User: The target is bacterial ribosome-binding factor A.

Target sequence: MVTGGGKRATRVAELLREQIALILLHKSHDPRLKGLTVTGVEMSPDLKQARVFYLLREGADGEQVRTALKKALGFIKQELAREHLLRVMPEFFFLPDTGLDKAARLEELLHSLEVPESEKEPKG

Starting nanobody, numbered sequentially like the target: QVQLQESGGGLVQAGGSLRLSCAASRSSSKILAMNWYRQPPGMQRELVATITSSGRIDYADSVKGRFTISRDRARNTVYLQMNSLKPEDTGVYYCNALAAESGPNIIVDYWGQGTQVTVSS

Model: Every structure and outcome here comes from a model's prediction, not from an experiment.

User: How would L32W, E101W and D109Y together change the binder's engagement with the target?

Model: Predicted engagement is about the same, so the starting design remains the baseline. In CDR1, W32 keeps leucine's contacts with target L109 and L113 and adds S112. In CDR3, W101 removes a negative charge near target E63 and lies against E63, R66, T67 and K70, while Y109 reaches beyond target P96 to T98. The pose shifts: binder S102 gains hydrogen bonding to target K70, but binder K30 loses its bond to the target's S112 backbone and binder N105 leaves target F93. Gains and losses may cancel.

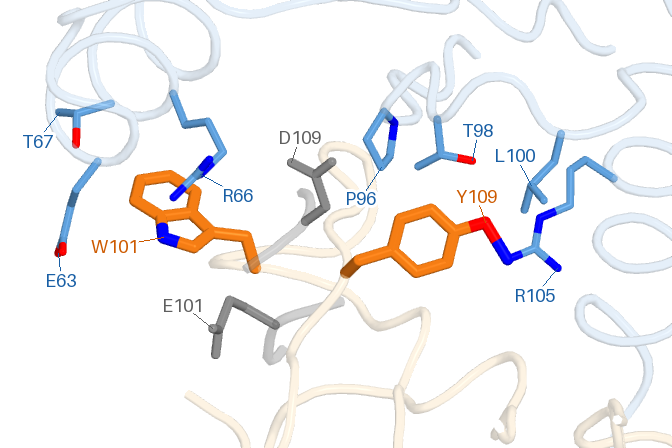
E101W and D109Y near target E63, R66, P96 and T98, with old side chains gray, new ones orange and target residues blue. These views use one predicted model apiece and draw its polar contacts as dashes; the text follows the consensus of the predictions, so the two can differ.

User: Does binding survive V108D intact?

Model: Yes, it is predicted to be comparable, and the baseline stays. V108 in CDR3 rests against target R66, and aspartate adds a salt bridge to that contact. The binder also shifts, gaining a hydrogen bond from its Y37 to the target's T98 backbone, while its K30 and L98 lose target S112 and P96. That may offset the new charge pair.

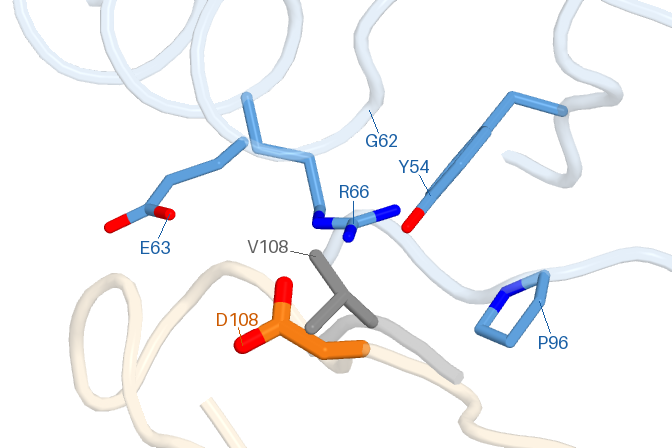
V108D with target G62, E63 and R66.

User: Is the E101K mutant worse at binding than the baseline?

Model: Yes, it is predicted to be far worse. Binder E101 sits near the like-charged target E63 but rests against target R66. Lysine could complement the first while repelling the second, and the repulsion may matter more. The model finds no reliable pose, so this is an inference.

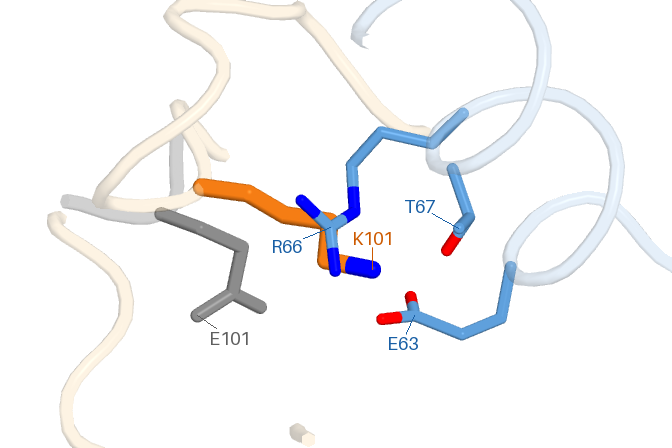
E101K overlaid on the baseline pose, near target E63 and R66.

User: Would I106D disrupt binding to the target?

Model: Yes, predicted binding is severely disrupted. I106 in CDR3 nestles among target R66, L69, K70 and F94, and the mutant has no dependable placement. Despite the basic neighbors, this site probably wants a hydrophobic group against the leucine, the aromatic ring and the long stems of arginine and lysine.

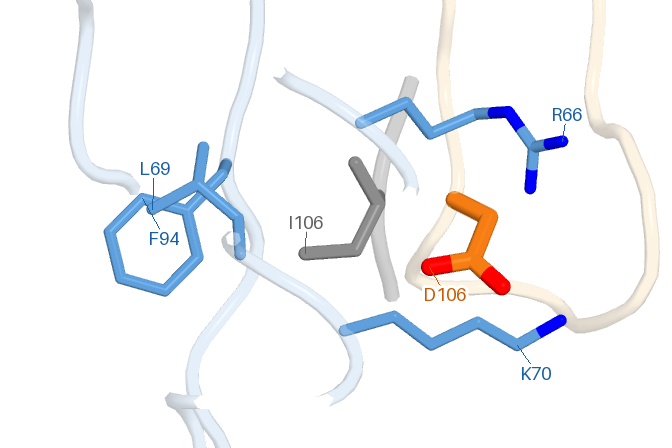
I106D overlaid on the baseline pose, among target R66, L69, K70 and F94.

User: What would D58E, N105D and D109I do to engagement?

Model: They weaken it greatly in the prediction, leaving no trustworthy pose. Binder D58 in CDR2 has no steady target contact, and D109 touches target P96. Binder N105 lies along a target strand, hydrogen bonding to the F92 backbone, touching F93 and pairing backbones with F94. Aspartate lacks asparagine's side-chain hydrogen bond donor, which might matter, but no mutation can be singled out.

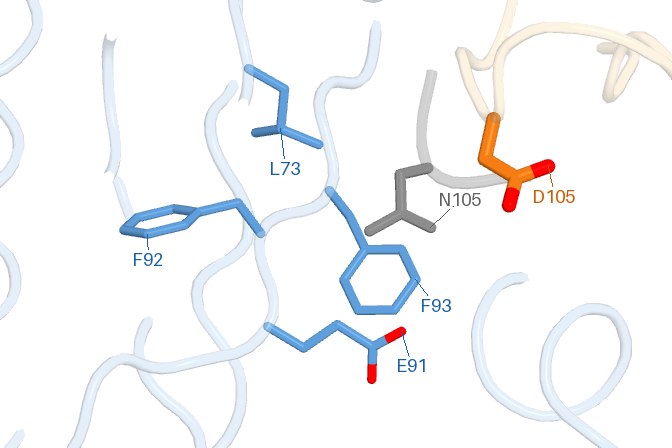
N105D overlaid on the baseline pose, beside target E91, F92 and F93.

User: Does binding come through T52Y, D58W and I107V intact?

Model: No, modelled binding weakens sharply and the placement becomes uncertain. Binder T52 and D58 have no steady contacts, whereas I107 hydrogen bonds through its backbone to target Y54 and F94 and rests on L95 and P96. Valine might fill that space less well, or the new aromatics might crowd CDR2.

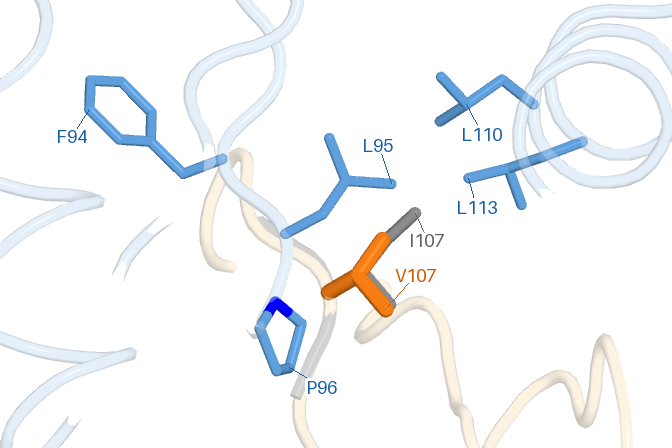
I107V overlaid on the baseline pose, by target F94, L95 and P96.

User: Does the mutant with Y59G, N105D and V108I bind worse than the baseline?

Model: Yes, it is predicted to be worse, with no settled pose. Binder Y59 has no steady target contact, though glycine could loosen CDR2. N105D again alters the residue along the target strand, and V108I adds bulk beside target R66. N105D recurs in two weaker mutants, which makes it suspect without isolating it.

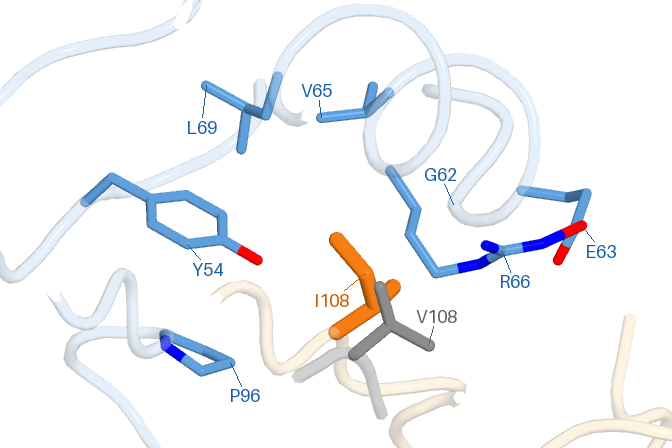
V108I with target Y54, G62, R66 and P96.

User: Would S54R disrupt binding?

Model: No, it enhances predicted binding, and this mutant becomes the baseline. S54 in CDR2 hydrogen bonds to target E108. Arginine instead lies against both E108 and H111 on that helix. Its longer reach probably helps, and its charge suits an acidic neighbor, although no salt bridge is modelled.

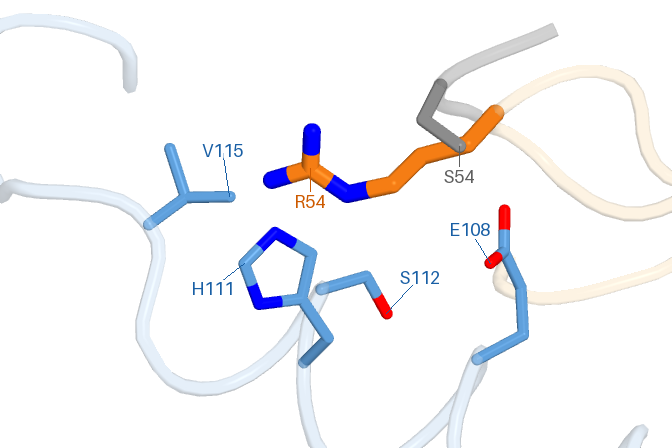
S54R with target E108, H111 and S112.

User: How would A100S, G103E and P104R change engagement?

Model: Computed engagement is much weaker, with no credible pose. Binder A100 only grazes target L113, and G103 and P104 have no steady contacts. Replacing glycine and proline could reshape CDR3, and arginine adds positive charge near target R66 and K70, but these effects cannot be separated.

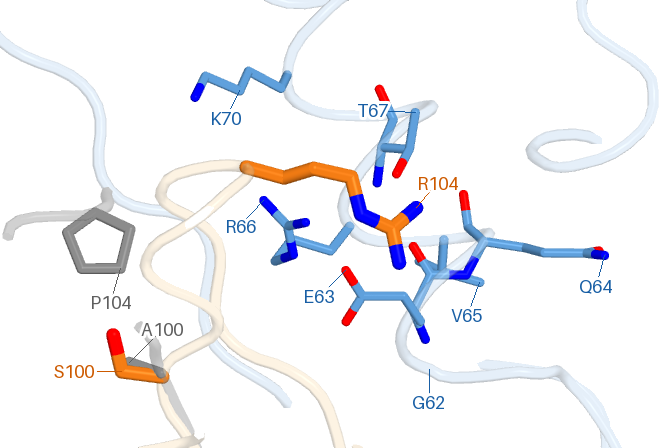
P104R and A100S overlaid on the baseline pose, near target E63, R66 and K70.

User: Does binding survive L98E intact?

Model: No, it is predicted to weaken greatly. L98 in CDR3 lies against target P96 and T98, and the glutamate mutant cannot be placed reliably. In this baseline, giving up a nonpolar contact for a charge that may be partly buried seems costly.

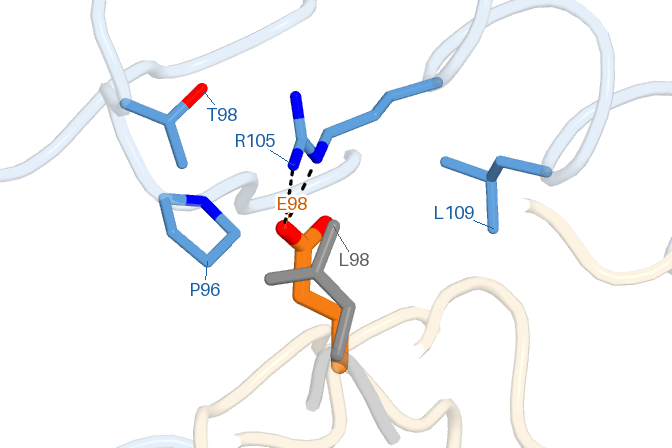
L98E with target P96, T98, R105 and L109.

User: Is the mutant with E101R, D109Y and Y110R a worse binder than the baseline?

Model: Yes, far worse by prediction, and its pose is unresolved. In this baseline, binder E101 forms a salt bridge with target R66, D109 touches target P96, and Y110 hydrogen bonds to target E63. Reversing the charge at 101 echoes E101K, but the other mutations may contribute too.

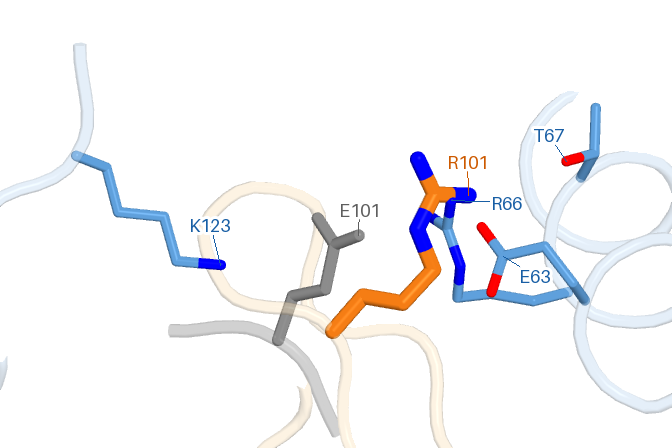
E101R overlaid on the baseline pose, near target E63 and R66.

User: Would D109Y alone disrupt binding?

Model: Yes, the model predicts severe disruption and gives no firm pose. Binder D109 only contacts target P96, which does little to explain the loss. Tyrosine is tolerated in the first mutant, so its effect appears to depend on the rest of the binder.

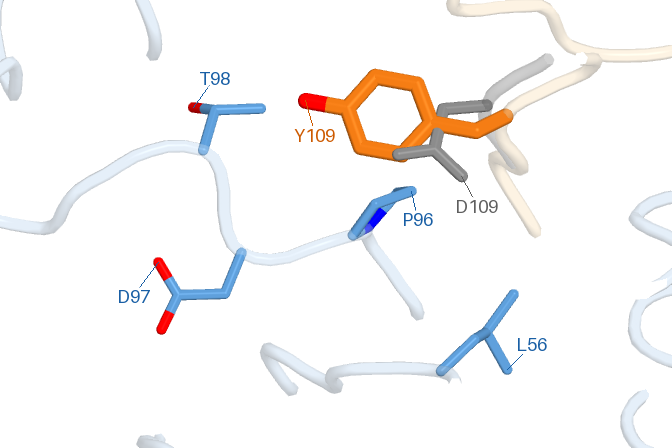
D109Y with target L56, P96 and T98.

User: And how would D109E affect engagement?

Model: It weakens predicted engagement greatly, again without a reliable pose. Glutamate keeps the charge and lengthens the side chain beside target P96 by one carbon, so charge alone is evidently not enough here.

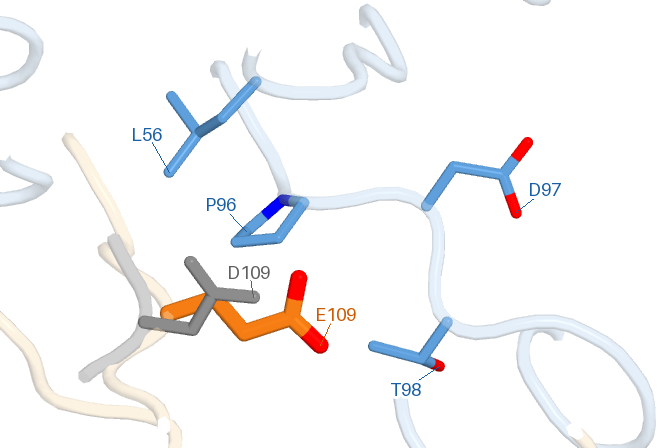
D109E with target L56, P96 and D97.

User: Does binding hold up under D109P?

Model: No, it is expected to be far weaker, and no convincing pose emerges. Proline removes the charge beside target P96 and restricts the binder's backbone. The present CDR3 may accommodate that poorly, though the contacts do not show why.

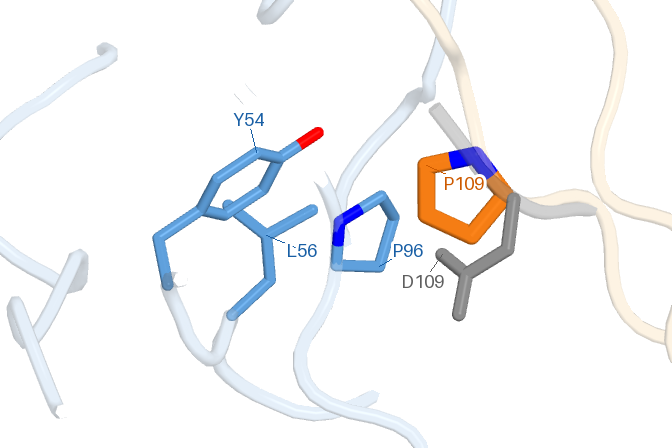
D109P overlaid on the baseline pose, by target Y54, L56 and P96.

User: Is V108Q worse at binding than the baseline?

Model: Probably, though the prediction leaves some doubt. Binder V108 sits against target G62 and R66, whereas glutamine only brushes them, along with Y54 and P96. Binder R54 gains contact with target S112, apparently without compensating. Since aspartate is tolerated at 108, the likely problem is a looser fit rather than polarity itself.

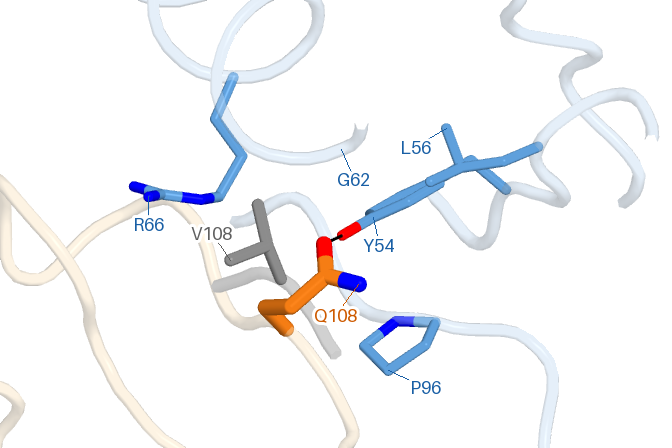
V108Q with target Y54, G62, R66 and P96.

User: Would E101D, P104E and D109P together disrupt binding?

Model: No, they greatly enhance predicted binding, and all three join S54R in the baseline. Binder D101 keeps the salt bridge to target R66, and its shorter side chain no longer sits close to target E63. Where proline had no steady contact, binder E104 forms salt bridges with target R66 and K70. Binder P109 touches target L56 as well as P96, and binder T52 now meets target R105.

Better charge matching along the basic helix is a plausible reason, though no single mutation can take the credit. D109P is very harmful alone in the predictions, so it seems to depend on one or both companions.

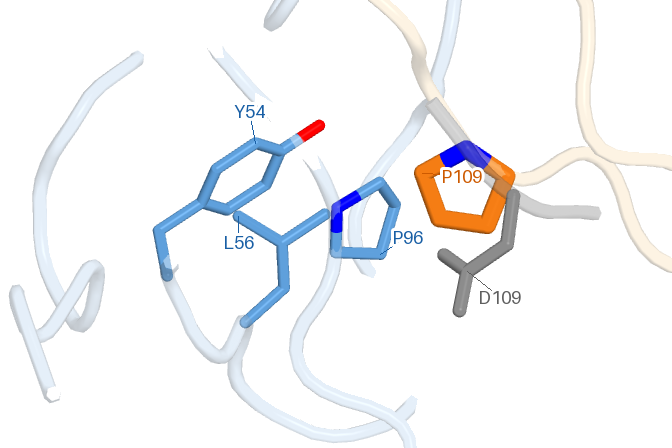
D109P with target Y54, L56 and P96.

User: How would N105K change engagement?

Model: It leaves predicted engagement about the same, so the baseline stays. Binder N105 now hydrogen bonds to target E91, and lysine turns that into a salt bridge. Both touch target F93 and pair backbones with F94. An exposed salt bridge may be worth little more than the bond it replaces.

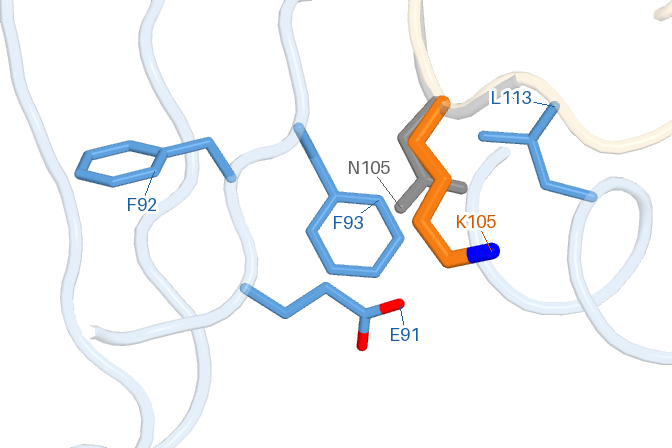
N105K with target E91, F92 and F93.

User: Does binding survive L98E on this baseline?

Model: Yes, and it is predicted to improve, so the mutation is kept. Binder L98 rests on target P96, whereas glutamate forms a salt bridge with target R105. Binder T52 loses its contact with that arginine, while binder R56 and D58 gain target A104 and L100. The same mutation is strongly unfavorable before the changes at 101, 104 and 109, which may position CDR3 so that the acid finds a partner.

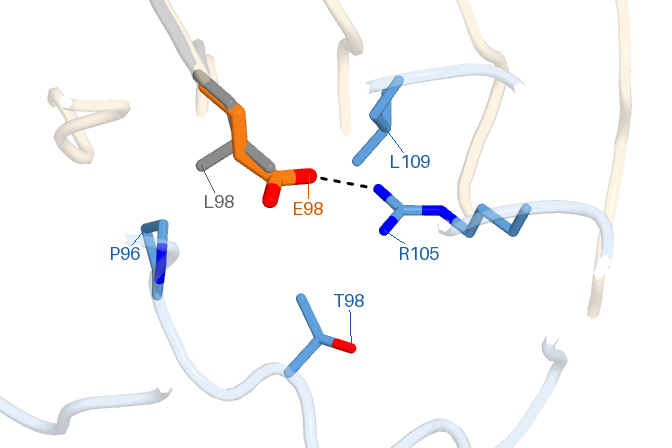
L98E with target P96, T98 and R105.

User: Which design comes out best overall?

Model: The one carrying S54R, L98E, E101D, P104E and D109P. It is predicted to bind far better than the start, with a confidently modelled interface.

Final sequence: QVQLQESGGGLVQAGGSLRLSCAASRSSSKILAMNWYRQPPGMQRELVATITSRGRIDYADSVKGRFTISRDRARNTVYLQMNSLKPEDTGVYYCNAEAADSGENIIVPYWGQGTQVTVSS

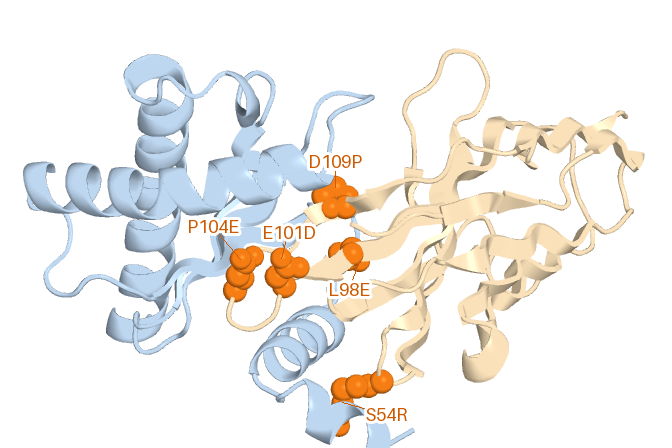
The final complex, with the target pale blue, the binder pale orange and side chains that differ from the start as orange spheres.

User: What does this target want from a binder?

Model: The predictions favor a CDR3 that pairs backbones with target F94 through binder positions 105 and 107. Position 105 can be asparagine or lysine, facing target E91. Hydrophobic I106 fits against target L69 and F94, I107 against L95 and P96, and compact V108 against G62 and R66.

Around that core, they favor binder acids facing the target's basic residues: D101 and E104 toward R66 and K70, with P109 alongside, and in that setting E98 toward R105. In CDR2, they favor a long arginine at 54 beside target E108.

They argue against positive charge at binder 101, aspartate at 106, probably glutamine at 108, and changing 109 on its own. An added salt bridge does not always improve predicted binding, and mutations at 98 and 109 need judging together with the rest of the loop.